Side-chain changes in an antibody Fv designed against YbeY

The starting design was an antibody Fv modelled against one face of the bacterial endoribonuclease YbeY. All structures and binding outcomes described here were computed, not measured.

Target sequence: MKLVIQNVSGQRLPGKTSAILNKIFNKFFSKKLKEITVRFVSDRQMIELNGQFKNKKYSTDVLAFDSGDIAVCIDAAKRQCRELKHSLRRELLHLAVHGLLHIEGMSDDTEKKRELMNIKTEKLLDASASR

Starting design: VH: QVQLTESGPGLVAPSQSLSITCTVSGFSLTDYGVHWVRQPPGKGLEWLVVIRGAGIIGYNSALKSRLSISKDNSKSQVFLKMNSLQTDDTAMYYCARDPFEDYWGQGTTLTVSS VL: DIELTQSPATLSVTPGDSVSLSCRASQSVNKNLHWYQQKSHESPRLLIKYATSLESGIPSRFSGSGSGTDFTLSINSVETEDFGMYFCQQLGLRSATFGGGTKLEIK

Folding the sequences together gives this model.
Amino acid sequence: MKLVIQNVSGQRLPGKTSAILNKIFNKFFSKKLKEITVRFVSDRQMIELNGQFKNKKYSTDVLAFDSGDIAVCIDAAKRQCRELKHSLRRELLHLAVHGLLHIEGMSDDTEKKRELMNIKTEKLLDASASR
Amino acid sequence: QVQLTESGPGLVAPSQSLSITCTVSGFSLTDYGVHWVRQPPGKGLEWLVVIRGAGIIGYNSALKSRLSISKDNSKSQVFLKMNSLQTDDTAMYYCARDPFEDYWGQGTTLTVSS
Amino acid sequence: DIELTQSPATLSVTPGDSVSLSCRASQSVNKNLHWYQQKSHESPRLLIKYATSLESGIPSRFSGSGSGTDFTLSINSVETEDFGMYFCQQLGLRSATFGGGTKLEIK
């Protein structure tokens, strides 16, 4: 099992983002696929993916694919971290872990399931002793 | 104007490698990707590979061990390499824009013959 | 791997006829099924995306339907410029498959 982290957004990640995500992956997420890729993208890149695979004409914050690919939108994370009043790093990690849980088989297709996924995501972030 | 143009060697001996280039204009390779598709004479279309604007690559599983794709965004070029050519690799080779395959090049013919 | 089976292989019609072309997938592709036209000695052209969405610049006599495994391309009142090959395609994040094609020819 291998985690690949790529940033193709043209924007800098907050420091230690990749290191913390590697810790979380290695500790909690190494079972289903031979390779998991977390790719940080821009709004433009996310609009393309969301349009092509979900038939939606707008950006979103995270997409997860059965191939083991997770796309996390930095621009969406910037907007959301302001609204949620936490750091950009925390939001990016939250979205990436959310995608990992989706690949592990958890769903968020109802409000209740989405809340449960959010609770588990926050627990994993807190359990890594990172902030 | 969106344009894609393939260029390649035309004729190659069996067991050699193919290198073909797709040169694009009217769009950026950071925003859009490129597919390679081939068509043997008188036959249907066979998808080979995609490199997407976000850097995601997908290969035809039957050909994956022989294929590689790369790009140079600053030169607006996408490069296809195929190793261990055989006569049944003879085909028209197209590049086409991702997402979907909404714009196509005119194609370049590859003949694999001893 | 997903296989796409197109039928019929050849369809002979007179201009003005209405026709339907079938594409069947070996497993569900939801709505990620697209249709292309290829005229003799030309590159393929995208007609329909997402099973039903007509591409810009394509005449309204073309329409698509279906979801899951069974898909149809319909041409209402075939015109002489419509003769050629028609291919369906499944397109995933890291994979794609074309069907074998249907030849639409003049009767």

Residues are numbered sequentially along each chain. Binder residues are marked VH or VL, and unmarked residues belong to the target.

The Fv lay across a target helix and the neighbouring strands. Along the helix, VH Asp31 formed a salt bridge with Arg44, while VH Arg52 and VH Asp98 hydrogen-bonded to Gln52. VH Pro99 and VH Phe100 also rested against Gln52, and VL Tyr50 hydrogen-bonded to the backbone at the helix end. Over the strands, VH Ala54 and VH Ile56 met Arg39, VL Arg94 paired with Asp69, and VL Leu93 lay against Phe65, Asp69 and the helix residue Phe53.

1. VH D31Y + VL R94T made predicted binding much weaker than in the starting design. VH Asp31 in CDR-H1 and VL Arg94 in CDR-L3 had formed salt bridges with Arg44 and Asp69, respectively, which neither neutral replacement could reproduce. The variant could not be placed reliably on the target, so the lost charge pairs were only a plausible cause, and neither change could be singled out.

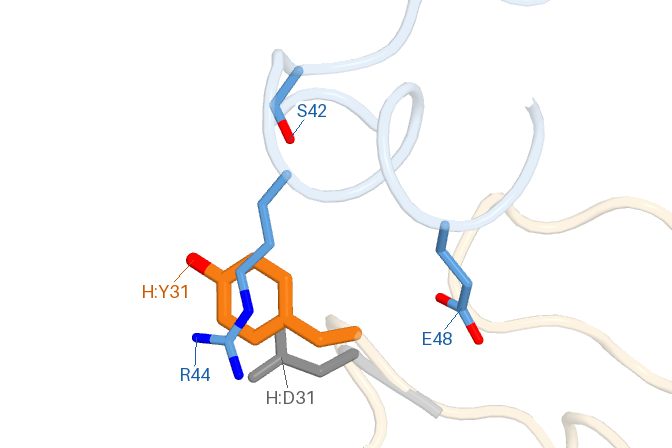
VH D31Y beside target Ser42, Arg44 and Glu48, with the old side chain gray, the new one orange and target residues blue. In every panel, a dashed line is a polar contact in that particular model; some don't hold up in repeat predictions, and the text doesn't count them.

2. VH G53S + VH F100Y left predicted binding about the same. In CDR-H2, VH Gly53 had only grazed Gln45, whereas the serine hydrogen-bonded to Glu48. In CDR-H3, tyrosine lay against Gln52 as phenylalanine had. An added hydrogen bond need not help, since its partners must give up bonds to water. The starting design was retained.

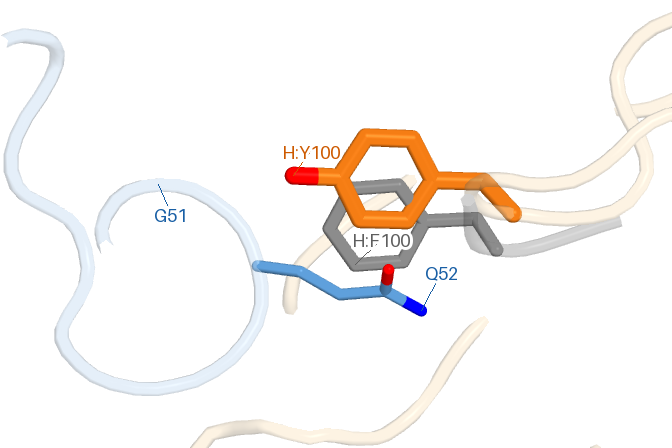
VH F100Y beside target Gly51 and Gln52.

3. With VH A54V + VH D98M, predicted binding became much stronger. Valine in CDR-H2 kept the backbone hydrogen bond to Arg39, and its branched side chain added contact with Val8, Arg39 and Gln45. Methionine in CDR-H3 gave up the aspartate's hydrogen bond and only brushed Gln52, but it removed a negative charge from beside Glu48. Elsewhere, VH Phe100 reached Lys57 and VL Tyr50 reached Lys54, while VH Pro99 left Glu48. Better filling and reduced repulsion could both have contributed. This variant became the best design so far.

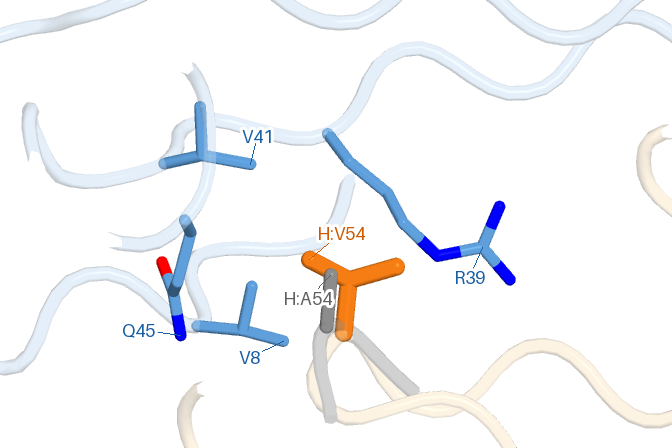
VH A54V among target Val8, Arg39, Val41 and Gln45.

4. VH R52E + VL Y50K gave much weaker predicted binding than the best design so far. VH Arg52 in CDR-H2 had engaged Gln52 and Phe53, and VL Tyr50 in CDR-L2 had lain against Lys54 and Asn55. Neither replacement held a lasting contact. The Fv shifted, separating VH Asp31 from Arg44 and VH Phe100 from Gly51 and Lys57. Glutamate near Glu48 or lysine near the target's lysines may have been repelled, but the changes were not tested apart.

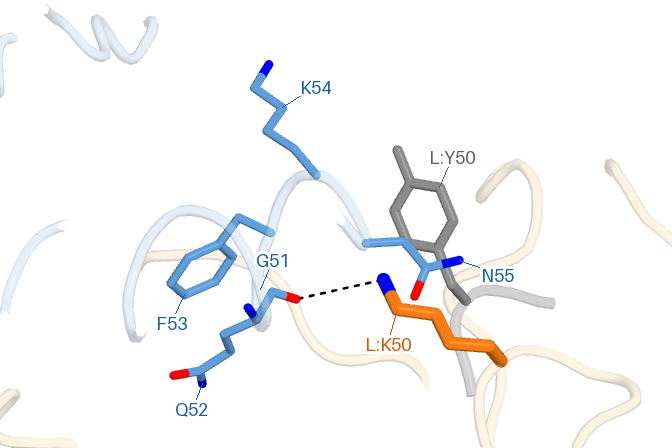
VL Y50K beside target residues Gly51 to Asn55.

5. Predicted binding was much weaker with VH Y32F + VH I56F. VH Tyr32 in CDR-H1 had rested on Glu48, and VH Ile56 in CDR-H2 on Arg39. The variant had no dependable docked arrangement, so its contacts offered no explanation. Crowding by the ring at VH 56 was one untested possibility.

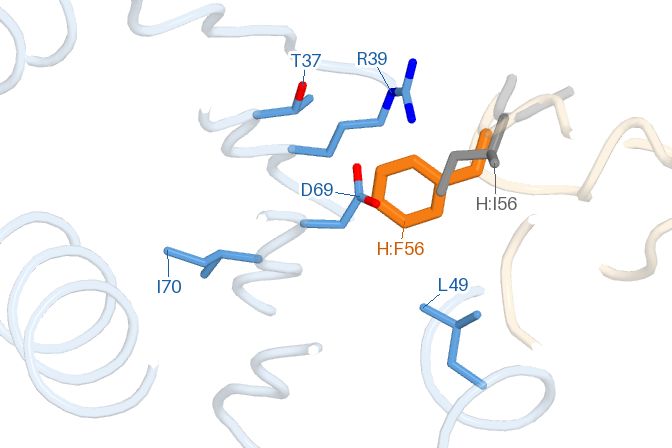
VH I56F near target Thr37, Arg39, Leu49, Asp69 and Ile70.

6. VL Y50L made little difference to predicted binding. Leucine kept the tyrosine's contact with Asn55 but lost that with Lys54, suggesting that this position did not need an aromatic ring. The change was not kept.

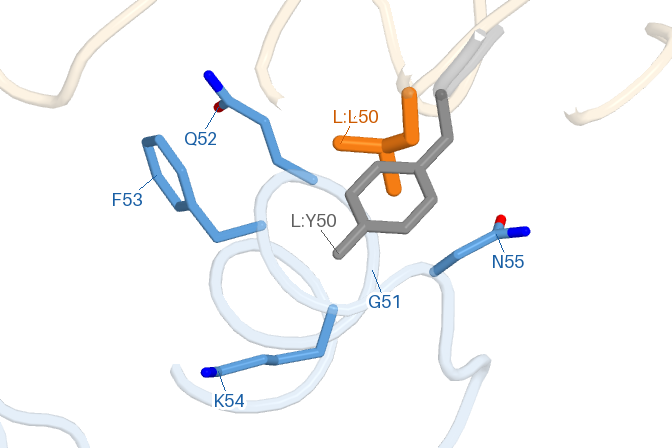
VL Y50L beside target residues Gly51 to Asn55.

7. VL R94D weakened predicted binding. The arginine had paired with Asp69, although it also sat near the positive Arg39. Aspartate instead touched Phe65 and Asp66 and hydrogen-bonded to the backbone of Asp66 and Ser67. VH gained contacts with Glu48 and Leu49, but VH Tyr32 left Glu48 and VL Tyr50 left Lys54 and Asn55. Trading a salt bridge for a like-charge encounter with Asp66 probably outweighed the gains.

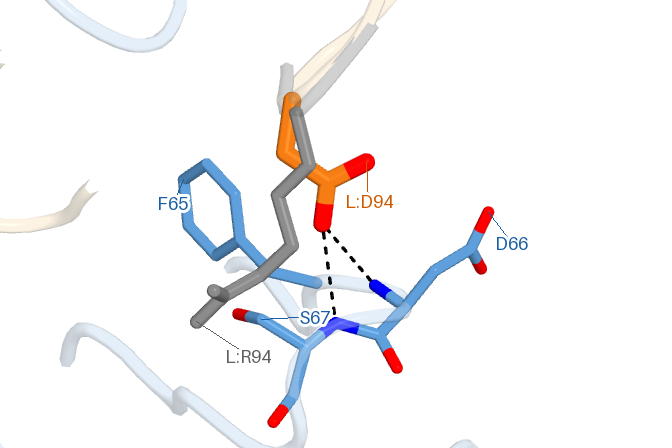
VL R94D near target Phe65, Asp66 and Ser67, with the old binder laid onto the new pose.

8. For VH I56V + VL L93F, predicted binding was essentially unchanged. The shorter valine made only faint contact with Arg39, while phenylalanine in CDR-L3 met Phe53, Phe65 and Asp69, just as leucine had. Both sites appeared to tolerate these nonpolar exchanges, although opposing effects could have cancelled. Neither change was carried forward.

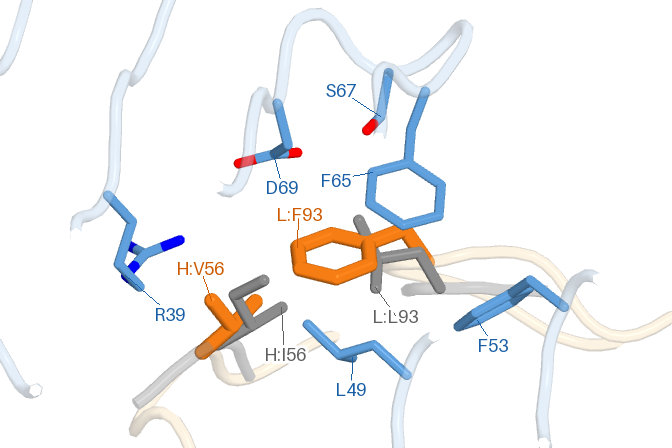
VL L93F and VH I56V among target Arg39, Leu49, Phe53, Phe65, Ser67 and Asp69.

9. VH T30L had no appreciable effect on predicted binding. This CDR-H1 threonine had hydrogen-bonded to Gln45 through its backbone, and leucine merely skimmed that residue. The side chain seemed to lie at the margin of the interface, and threonine was retained.

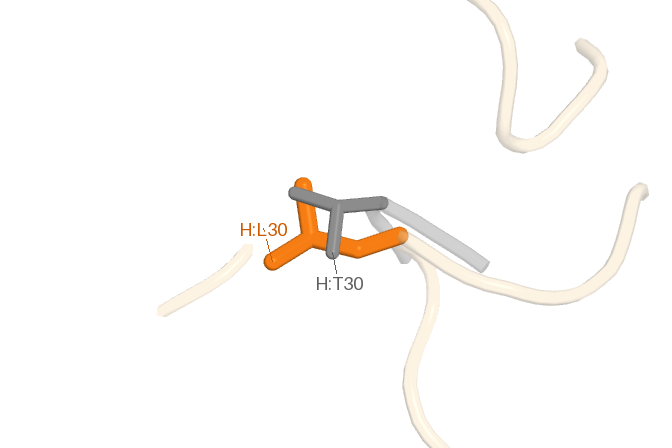
VH T30L, with no target residue close enough to be drawn.

10. Predicted binding held steady with VL Y50F. Phenylalanine kept the contacts with Lys54 and Asn55 and added Gln52 and Phe53. The hydroxyl thus seemed dispensable, yet the wider contact brought no advantage, and tyrosine stayed.

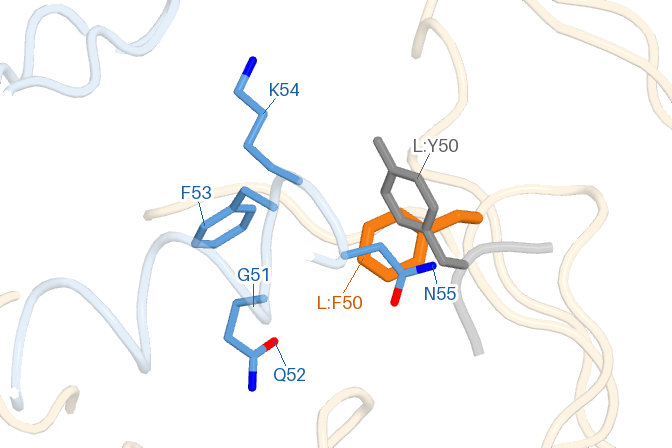
VL Y50F beside target residues Gly51 to Asn55.

11. VH Y32I strengthened predicted binding. Isoleucine lay against Glu48 as tyrosine had, so the contacts alone did not explain the gain. A compact, branched side chain may have fitted the glutamate's methylene groups better than a ring. This variant became the best design so far.

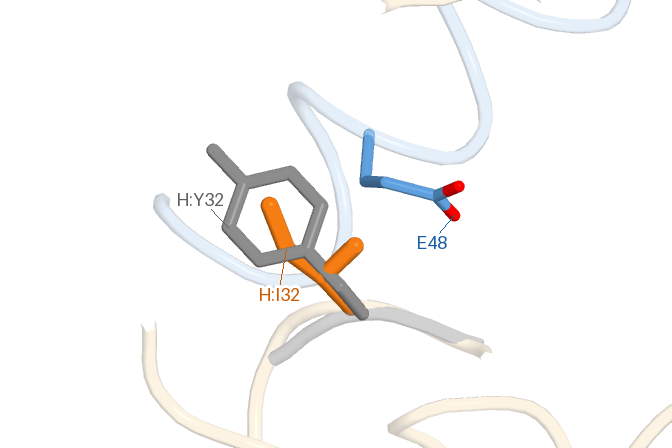
VH Y32I beside target Glu48.

12. VL Y50A left predicted binding much as it was. In the best design so far, the tyrosine hydrogen-bonded to the backbone of Gly51 and Gln52 and touched Gln52 and Asn55. Alanine kept only the Asn55 contact. Together with the leucine and phenylalanine variants, this suggested that the side chain contributed little despite its close contacts. The change was not adopted.

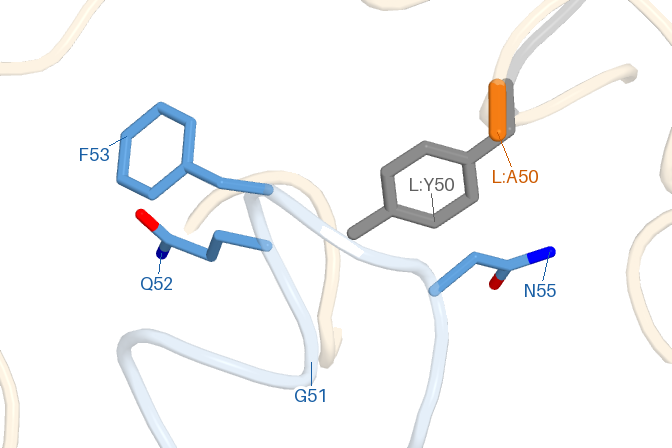
VL Y50A near target Gly51, Gln52, Phe53 and Asn55.

13. Predicted binding was stronger with VH R52W. Arginine had hydrogen-bonded to Gln52 and touched Phe53, whereas tryptophan lay against both. The backbones of VH Gly33 and VH Phe100 gained hydrogen bonds to Glu48 and Gln52, respectively, while VH Pro99 eased away from Gln52. The broad indole ring probably covered this partly aromatic surface better, without the cost of burying a charge. The change was carried forward.

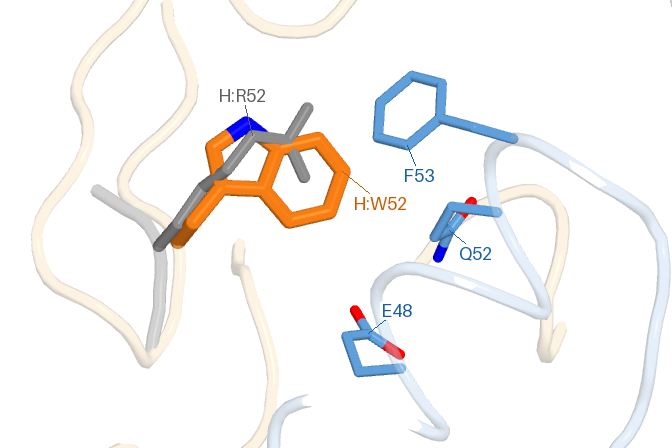
VH R52W beside target Glu48, Gln52 and Phe53.

14. VH P99L led to weaker predicted binding. Both proline and leucine made only slight contact with Gln52, so the effect was probably indirect. The backbones of VH Gly53 and VH Val54 gained hydrogen bonds to Glu48, but VH Thr30 lost Gln45, VH Ile32 lost Glu48 and VH Val54 lost Val8. Proline's rigidity may have held CDR-H3 in a shape that seated the other loops.

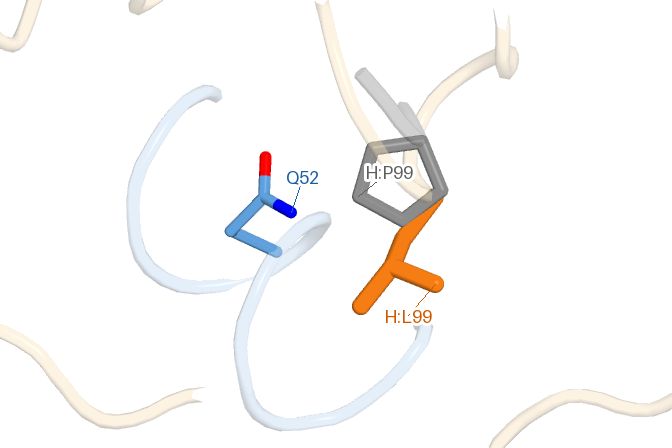
VH P99L beside target Gln52.

The best design overall was variant 13, carrying VH Y32I + VH R52W + VH A54V + VH D98M with VL unchanged. Its interface was modelled with confidence, and its predicted binding was much stronger than that of the starting design.

Final design: VH: QVQLTESGPGLVAPSQSLSITCTVSGFSLTDIGVHWVRQPPGKGLEWLVVIWGVGIIGYNSALKSRLSISKDNSKSQVFLKMNSLQTDDTAMYYCARMPFEDYWGQGTTLTVSS VL: DIELTQSPATLSVTPGDSVSLSCRASQSVNKNLHWYQQKSHESPRLLIKYATSLESGIPSRFSGSGSGTDFTLSINSVETEDFGMYFCQQLGLRSATFGGGTKLEIK

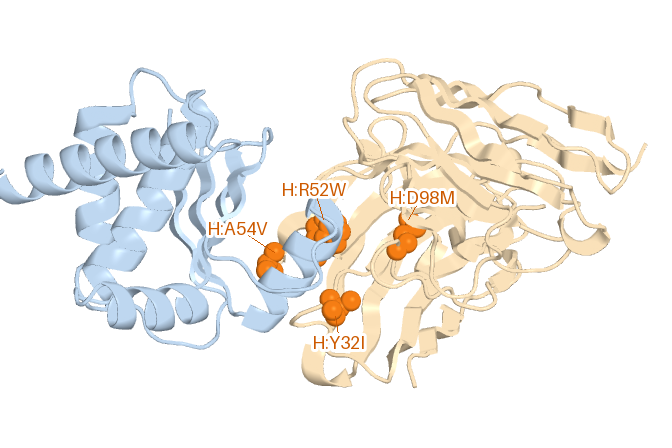
The whole final complex, with the target pale blue, the binder pale orange and side chains differing from the start as orange spheres.

Against this face of YbeY, the predictions favored nonpolar side chains along the helix and adjoining strands: isoleucine at VH 32 against Glu48, tryptophan at VH 52 over Gln52 and Phe53, and, tested only as a pair, valine at VH 54 among Val8, Arg39, Val41 and Gln45 with methionine at VH 98. They also favored keeping proline at VH 99 and a positive charge at VL 94 facing Asp69. The salt bridge from VH Asp31 to Arg44 and the nonpolar contacts of VH Phe100 and VL Leu93 persisted in the final design, though none was tested alone. VH 30 accepted leucine, and VL 50 accepted uncharged side chains of varied size. The predictions argued against an acid at VL 94 and leucine at VH 99. Less certainly, because these came in paired changes, they also disfavored tyrosine at VH 31, an acid at VH 52 or VH 98, lysine at VL 50 and an aromatic ring at VH 56.